Nanobody variants against flagellar protein FliT

The target is FliT from Gammaproteobacteria: MIMVALKPEQQISAQVEQCRRLASVLTMTRQMLVDAGNGEWEQVAKRELERREDLAACFSDPVPAADVELVAQAMAALLHLNEELMAKLKIARTEVMMLAREHTRGQHAVDSYQAVDAGLRVIS

The starting nanobody, numbered sequentially along its chain, is: EVQLVESGGGLVQPGGSLTLSCAASGFTKEITIMAWYRQAPGKKRELVAGIIIEGITNYADSVKGRFTISRDNAKNSVYLQMNSLRAEDTAVYYCAADRGIRPSRREFEEYWGQGTLVTVSS

The predicted pose of the binder on its target:
């Protein structure tokens, strides 16, 4: 019950760890899309900082030859979700910039969008 | 709380087929990986197949081409279609689920079902 079977022998353990990190990055990205759809851009920005850390950790070790196809599929999925996020961000930034021109209250939102945009461009 | 319930195990002849199902309940956050493991008597538990929410799959070499994993994200359910069964596939099959809390800091949550027996008689 308590034992974790996802931690096999040392060679397989490195492969399992990479898969867990990639799966988490993809799940996090899907959640960011949900948050963006709900207008929760500060939450998206917070998750982007975490996502960058986790993605960097995914590639701290060389990709084993046996996993190249899995990693390529995961990266293609990530790029696709990232393009969706960028599209949503573009619309939201336009709306906030128009409001900020009329009022000063949009400054915090603009800062959050800029942080998300910078993170998305790194991944793209 | 979190619960994984396997079903679909049983007795089958060599060359036969079975479909295993696993339903996950009680999760408040998305499951990142769902997987099937198996353990034969006197052997170590081994990964059979895994799948993530984007439908990307991984298989043990011994089952490639014979087994197919699939996932229904809306129901948090995972299935294992087992075809061309062999005596060496006889084992208890366990459903497992995994979540990353902070993967960069190796903070993961792992959950296991109680297992379902598959016997391939020869």
């Amino acid at each position: 019950m308590i034992m974790v079977a996802l931690k096999p022998e040392q060679q397989i353990s490195a492969q399992v760890e990479q898969c867990r990190r990639l799966a988490s990055v993809l799940t996090m990205t899907r959640q960011m899309l949900v948050d963006a759809g709900n207008g929760e851009w500060e939450q998206v920005a917070k998750r982007e900082l975490e996502r960058r850390e986790d993605l960097a950790a995914c590639f701290s070790d060389p990709v084993p030859a046996a996993d190249v196809e899995l990693v390529a599929q995961a990266m293609a999925a990530l790029l696709h979700l990232n393009e969706e996020l960028m599209a949503k961000l573009k619309i939201a930034r336009t709306e906030v910039m128009m409001l900020a021109r009329e009022h000063t209250r949009g400054q915090h939102a603009v800062d959050s969008y800029q942080a998300v945009d910078a993170g998305l461009r790194v991944i793209s | 709380e979190v619960q994984l319930v396997e079903s679909g195990g049983g007795l089958v002849q060599p060359g036969g087929s079975l479909t295993l199902s696993c339903a996950a309940s009680g999760f408040t956050k998305e499951i990142t990986i769902m997987a099937w493991y198996r353990q034969a008597p006197g052997k170590k538990r081994e990964l059979v197949a895994g799948i993530i929410i984007e439908g990307i799959t991984n298989y043990a070499d011994s089952v490639k081409g014979r087994f197919t994993i699939s996932r229904d994200n809306a129901k948090n359910s995972v299935y294992l279609q087992m075809n061309s069964l062999r005596a060496e596939d006889t084992a208890v099959y366990y459903c497992a689920a995994d979540r990353g809390i902070r993967p960069s800091r190796r903070e993961f949550e792992e959950y296991w079902g109680q297992g379902t027996l598959v016997t391939v008689s020869s």

All structures and binding effects described here are predictions, and only experiments could confirm them.

The first design, R102Y in CDR3, is predicted to be a weaker binder than the start. The arginine forms a salt bridge with target E53, which a neutral tyrosine cannot do. The variant cannot be placed reliably on the target, so the lost charge is only a possible cause. The start remains the incumbent.

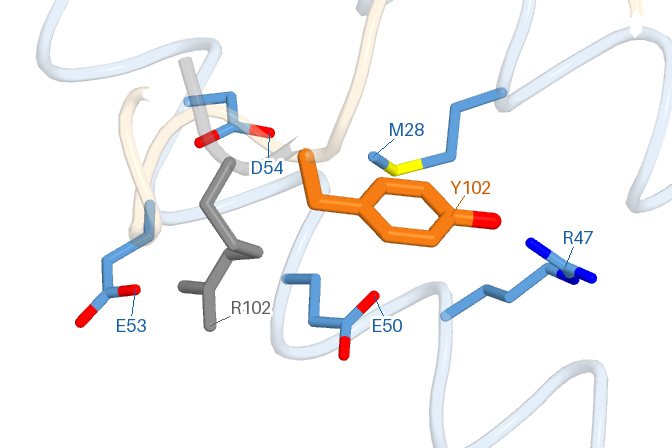
R102Y is laid onto the earlier pose near target E50, E53 and D54, with the old side chain gray, the new one orange and target residues blue. The close-ups each come from a single predicted structure, whose polar contacts are dashed; a bond that most other predictions lack is treated as absent in the text.

D98A, also in CDR3, is computed to be unfavorable and is dropped. The aspartate lies against target R20 and pairs with its positive charge. Alanine is shorter and uncharged, which plausibly explains the decline, although the modelled complex is too uncertain to show its contacts.

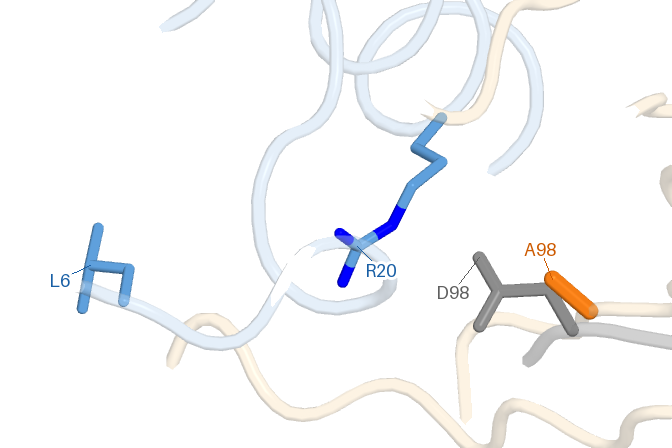
D98A is shown with target L6 and R20.

The CDR3 mutation G100L is predicted to be helpful. Glycine makes no consistent contact, whereas leucine reaches target T27, probably giving its methyl group a nonpolar partner. The nanobody also shifts: its P103 moves from target S24 to M28, and its R106 settles against target R21 and D54. Binder T32 leaves target T27, and binder R102 loses its salt bridge, so that bridge appears dispensable in this pose. This design becomes the incumbent.

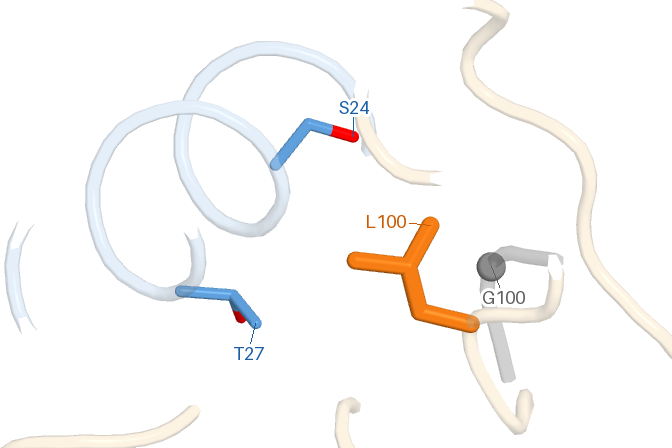
G100L is shown beside target S24 and T27, with the old binder laid onto the new pose.

Combining D98Y, S104D and R106E in CDR3 is expected to give a far weaker binder. In the incumbent, D98 pairs with target R20, S104 rests against target E50, and R106 pairs with target D54. The mutations remove the charges behind those pairings and put acids near an acidic patch. Repulsion is a reasonable inference, but no dependable structure emerges and no single mutation can be blamed. None is kept.

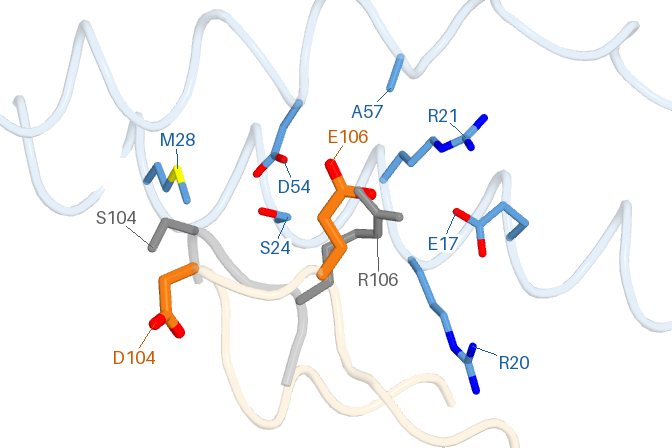
R106E and S104D are shown with target residues including E17, R21 and D54.

F108A in CDR3 is predicted to be harmful. The phenyl ring lies against target R20, which alanine only grazes. As the pose shifts, binder T32 gains contact with target A23 and T27, while binder N58 and P103 lose target L70 and M28, respectively. A broad aromatic face probably suits the arginine better than a methyl group does, and F108 stays.

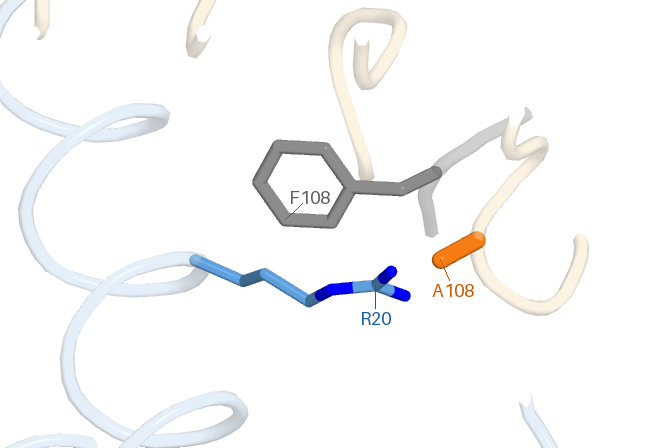
F108A is shown at target R20, with the old binder laid onto the new pose.

With L100T in CDR3, the design is expected to bind more weakly than the incumbent. The shorter, more polar threonine does not maintain leucine's contact with target T27, and in the altered pose binder R106 loses its salt bridge to target D54. Together with the glycine result, this suggests that position 100 needs nonpolar reach. Leucine is retained.

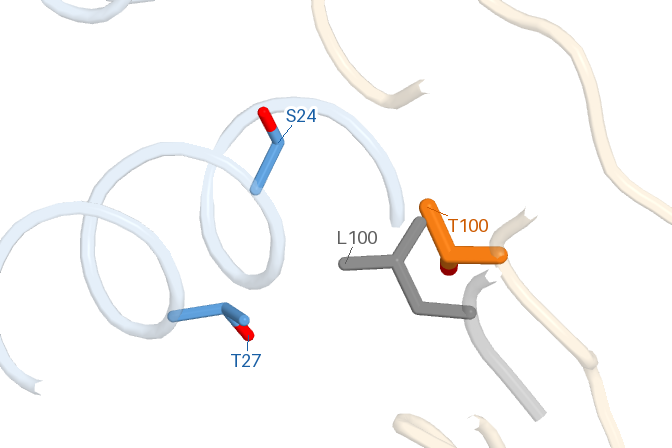
L100T is shown with target S24 and T27.

S104N in CDR3 is predicted to be harmless, with no clear benefit. Serine and asparagine both sit against target E50, so either small, neutral polar side chain seems to serve. The incumbent keeps its serine.

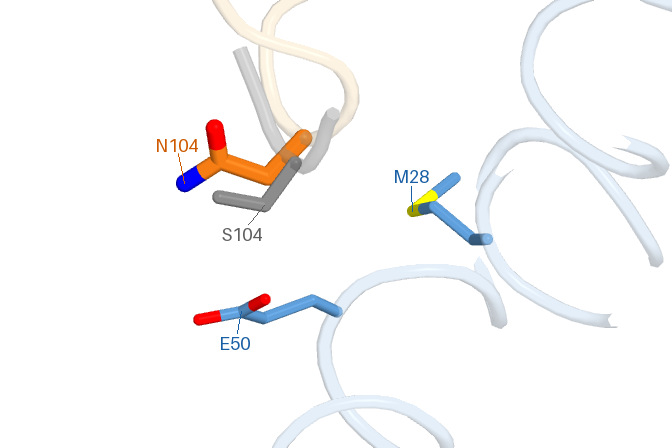
S104N is shown with target M28 and E50.

In CDR2, G55R is computed to be favorable and is carried forward. Like the glycine before it, the arginine only brushes target Q73. Nearby, binder I52 gains contact with target C19 and binder I56 with target L26, while binder E54 loses its salt bridge to target R30. The benefit may be indirect, since the arginine's own contacts do not explain it.

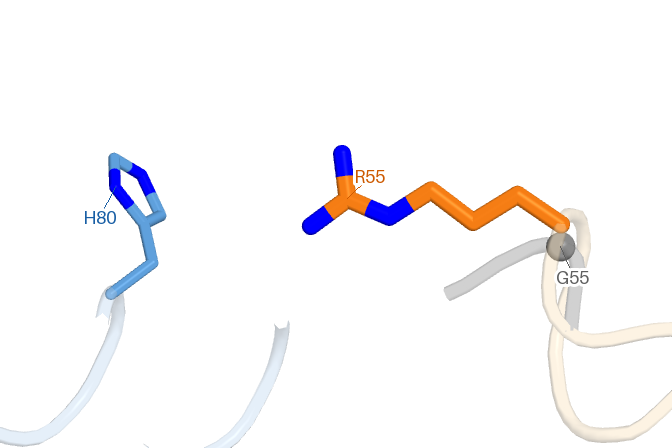
G55R is shown with target H80.

The design carrying D98A, R99I and R106Y in CDR3 is predicted to be a much weaker binder and is set aside. Binder R99 has no regular partner on the target, but D98 bridges to target R20, and R106 to target E17 and D54. Losing these ionic pairs is a likely cause. The variant's placement is unreliable, however, and the effects of the mutations cannot be separated.

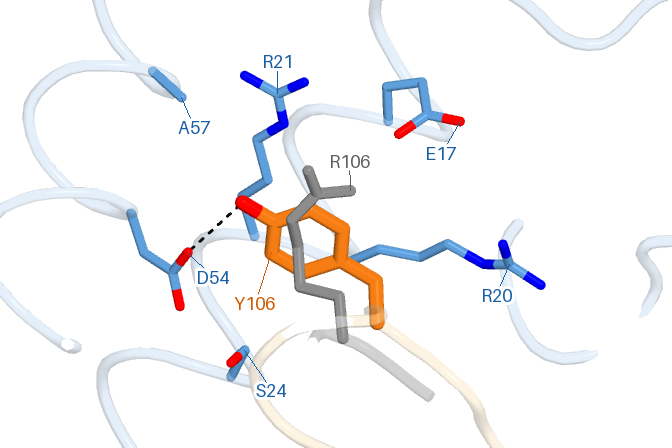
R106Y is shown with target residues including E17, R21 and D54.

I33V in CDR1, I53V in CDR2 and R106K in CDR3 are together computed to be strongly unfavorable. I33 spans target C19, R20 and A23, while valine keeps only C19. I53 meets target L26 and R30, while valine there holds neither. Lysine at 106 loses arginine's bridges to target E17 and D54 yet stays near the positive target R21. The contact between binder L100 and target T27 also disappears. Each mutation looks conservative but shortens a side chain, so lost reach is a plausible common cause, with the individual shares unknown. The incumbent stands.

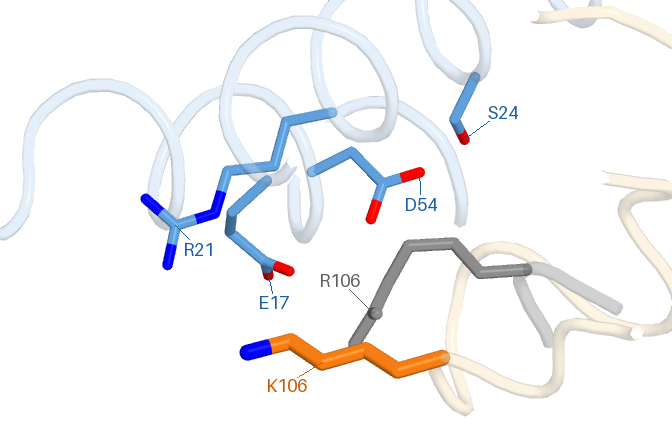
R106K is shown with target E17, R21, S24 and D54.

T57R in CDR2 is predicted to be neutral and is not adopted. Both residues hydrogen-bond to target Q73 through the binder's backbone, which probably explains why such different side chains fare alike.

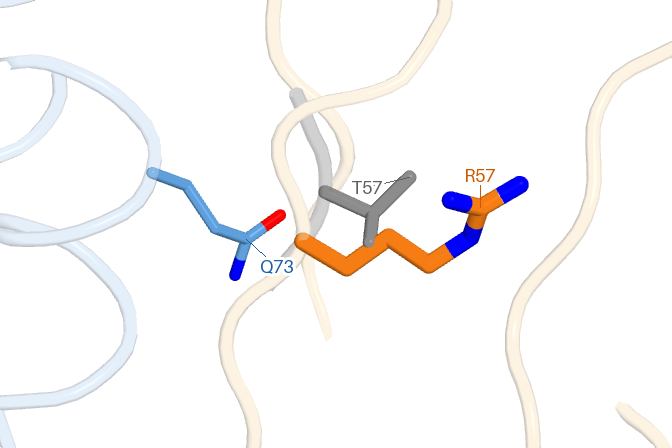
T57R is shown with target Q73.

D98L in CDR3 is predicted to be very harmful. Leucine still touches target R20 but cannot form aspartate's salt bridge. Binder I33 also loses target C19, and new contacts from binder L100 and P103 to target S24 do not compensate. Since alanine also fares poorly here, the position appears to need negative charge more than bulk. D98 stays.

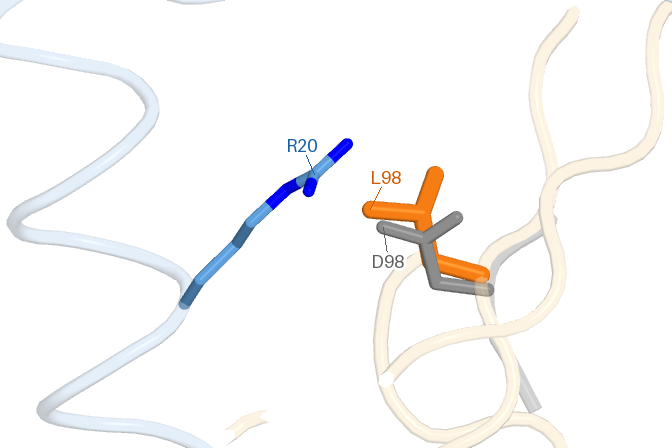
D98L is shown with target R20.

N58K in CDR2 is expected to make a stronger binder. Asparagine contacts only target L70. Lysine keeps that contact, lies against target C19, hydrogen-bonds to the backbone of target Q15 and forms a salt bridge with target D67. Its hydrocarbon stem and charged tip seem well matched to this mix of nonpolar and acidic neighbors. The binder's framework also engages, with R45 meeting target I12 and the backbones of R45 and L47 bonding to target Q15. This design becomes the incumbent.

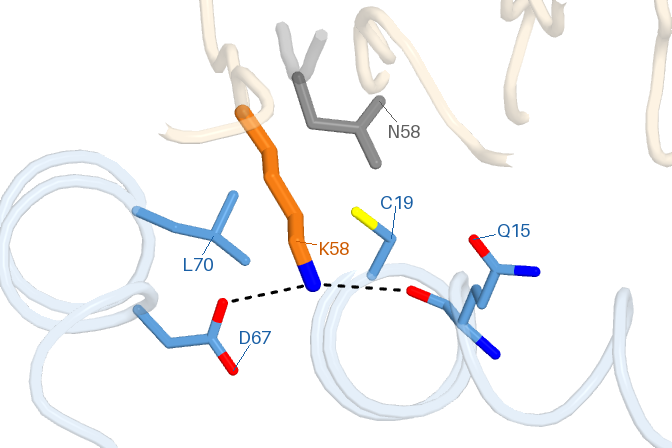
N58K is shown with target Q15, C19, D67 and L70.

I33F in CDR1, combined with E54F and the reversion R55G in CDR2, is computed to be favorable. Binder E54 has no stable contact in the incumbent, whereas phenylalanine lies against target L26, R30 and L81, where the leucines offer a nonpolar surface. F33 keeps target C19 and trades target R20 and A23 for V16. Position 55 still only skims target Q73. Binder L47, I52 and I53 gain contacts with target V16, L22 and T27, respectively. Better hydrophobic coverage is a likely explanation, although no one mutation can take the credit. All three are carried forward.

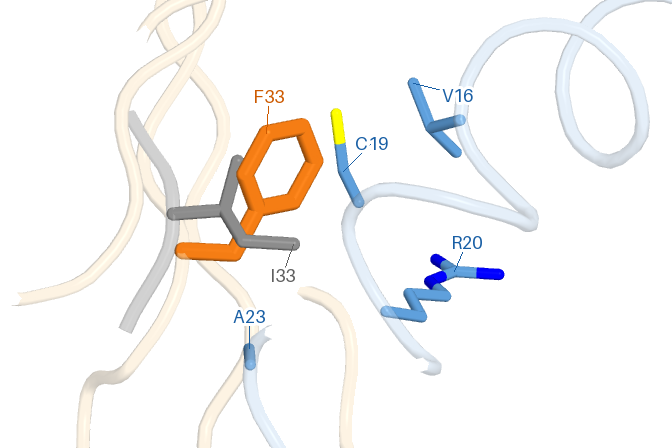
I33F is shown with target V16, C19, R20 and A23.

I56K in CDR2 is expected to weaken binding greatly and is rejected. Isoleucine contacts target Q73 and A74, and lysine retains only Q73. Replacing a branched hydrophobic group with a charge beside the nonpolar A74 may both loosen the packing and make it costly to shed water.

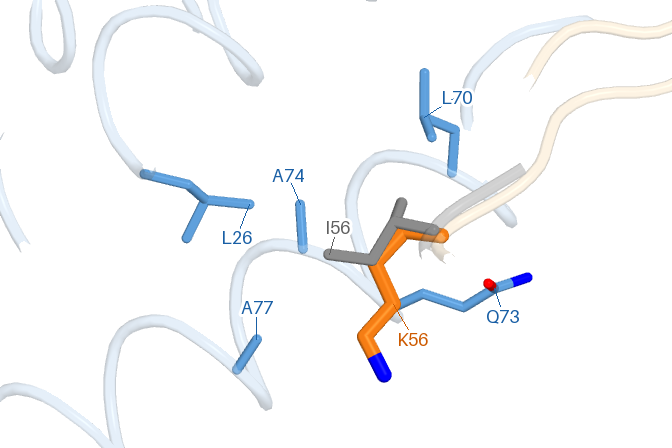
I56K is shown with target L26, L70, Q73, A74 and A77.

The best design overall carries I33F, E54F, N58K and G100L. It has a confidently modelled interface and is predicted to be a far stronger binder than the start. Its sequence is: EVQLVESGGGLVQPGGSLTLSCAASGFTKEITFMAWYRQAPGKKRELVAGIIIFGITKYADSVKGRFTISRDNAKNSVYLQMNSLRAEDTAVYYCAADRLIRPSRREFEEYWGQGTLVTVSS

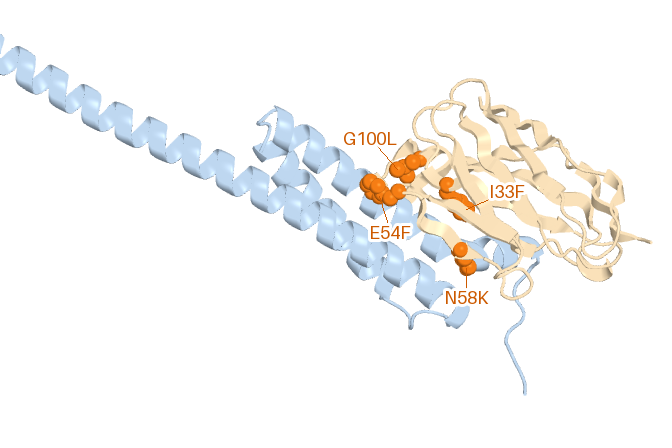
The whole final complex is shown with the target pale blue, the binder pale orange and the side chains that differ from the start as orange spheres.

Against these FliT helices, the predictions favor broad hydrophobic coverage with well-placed charges. The nonpolar side comes from binder F33 at target V16 and C19, F54 at target L26 and L81, I56 at target A74, and L100 at target T27, supported by binder I52 and I53. Single mutations back the choices at 56 and 100, while the evidence for 33, 53 and 54 comes only from combined changes. Target R20 is best served by an acid at binder position 98 and an aromatic ring at 108. Lysine is favored at 58, where it reaches target D67. Arginine at 106, facing target D54, is worth keeping, although it is never varied alone.

Binder position 57 tolerates arginine and 104 tolerates asparagine, neither with a predicted gain. The predictions argue against removing the charge at 98, placing lysine at 56 or tyrosine at 102, shortening the hydrophobic contact residues and, more tentatively, bringing acids close to target E50 and D54.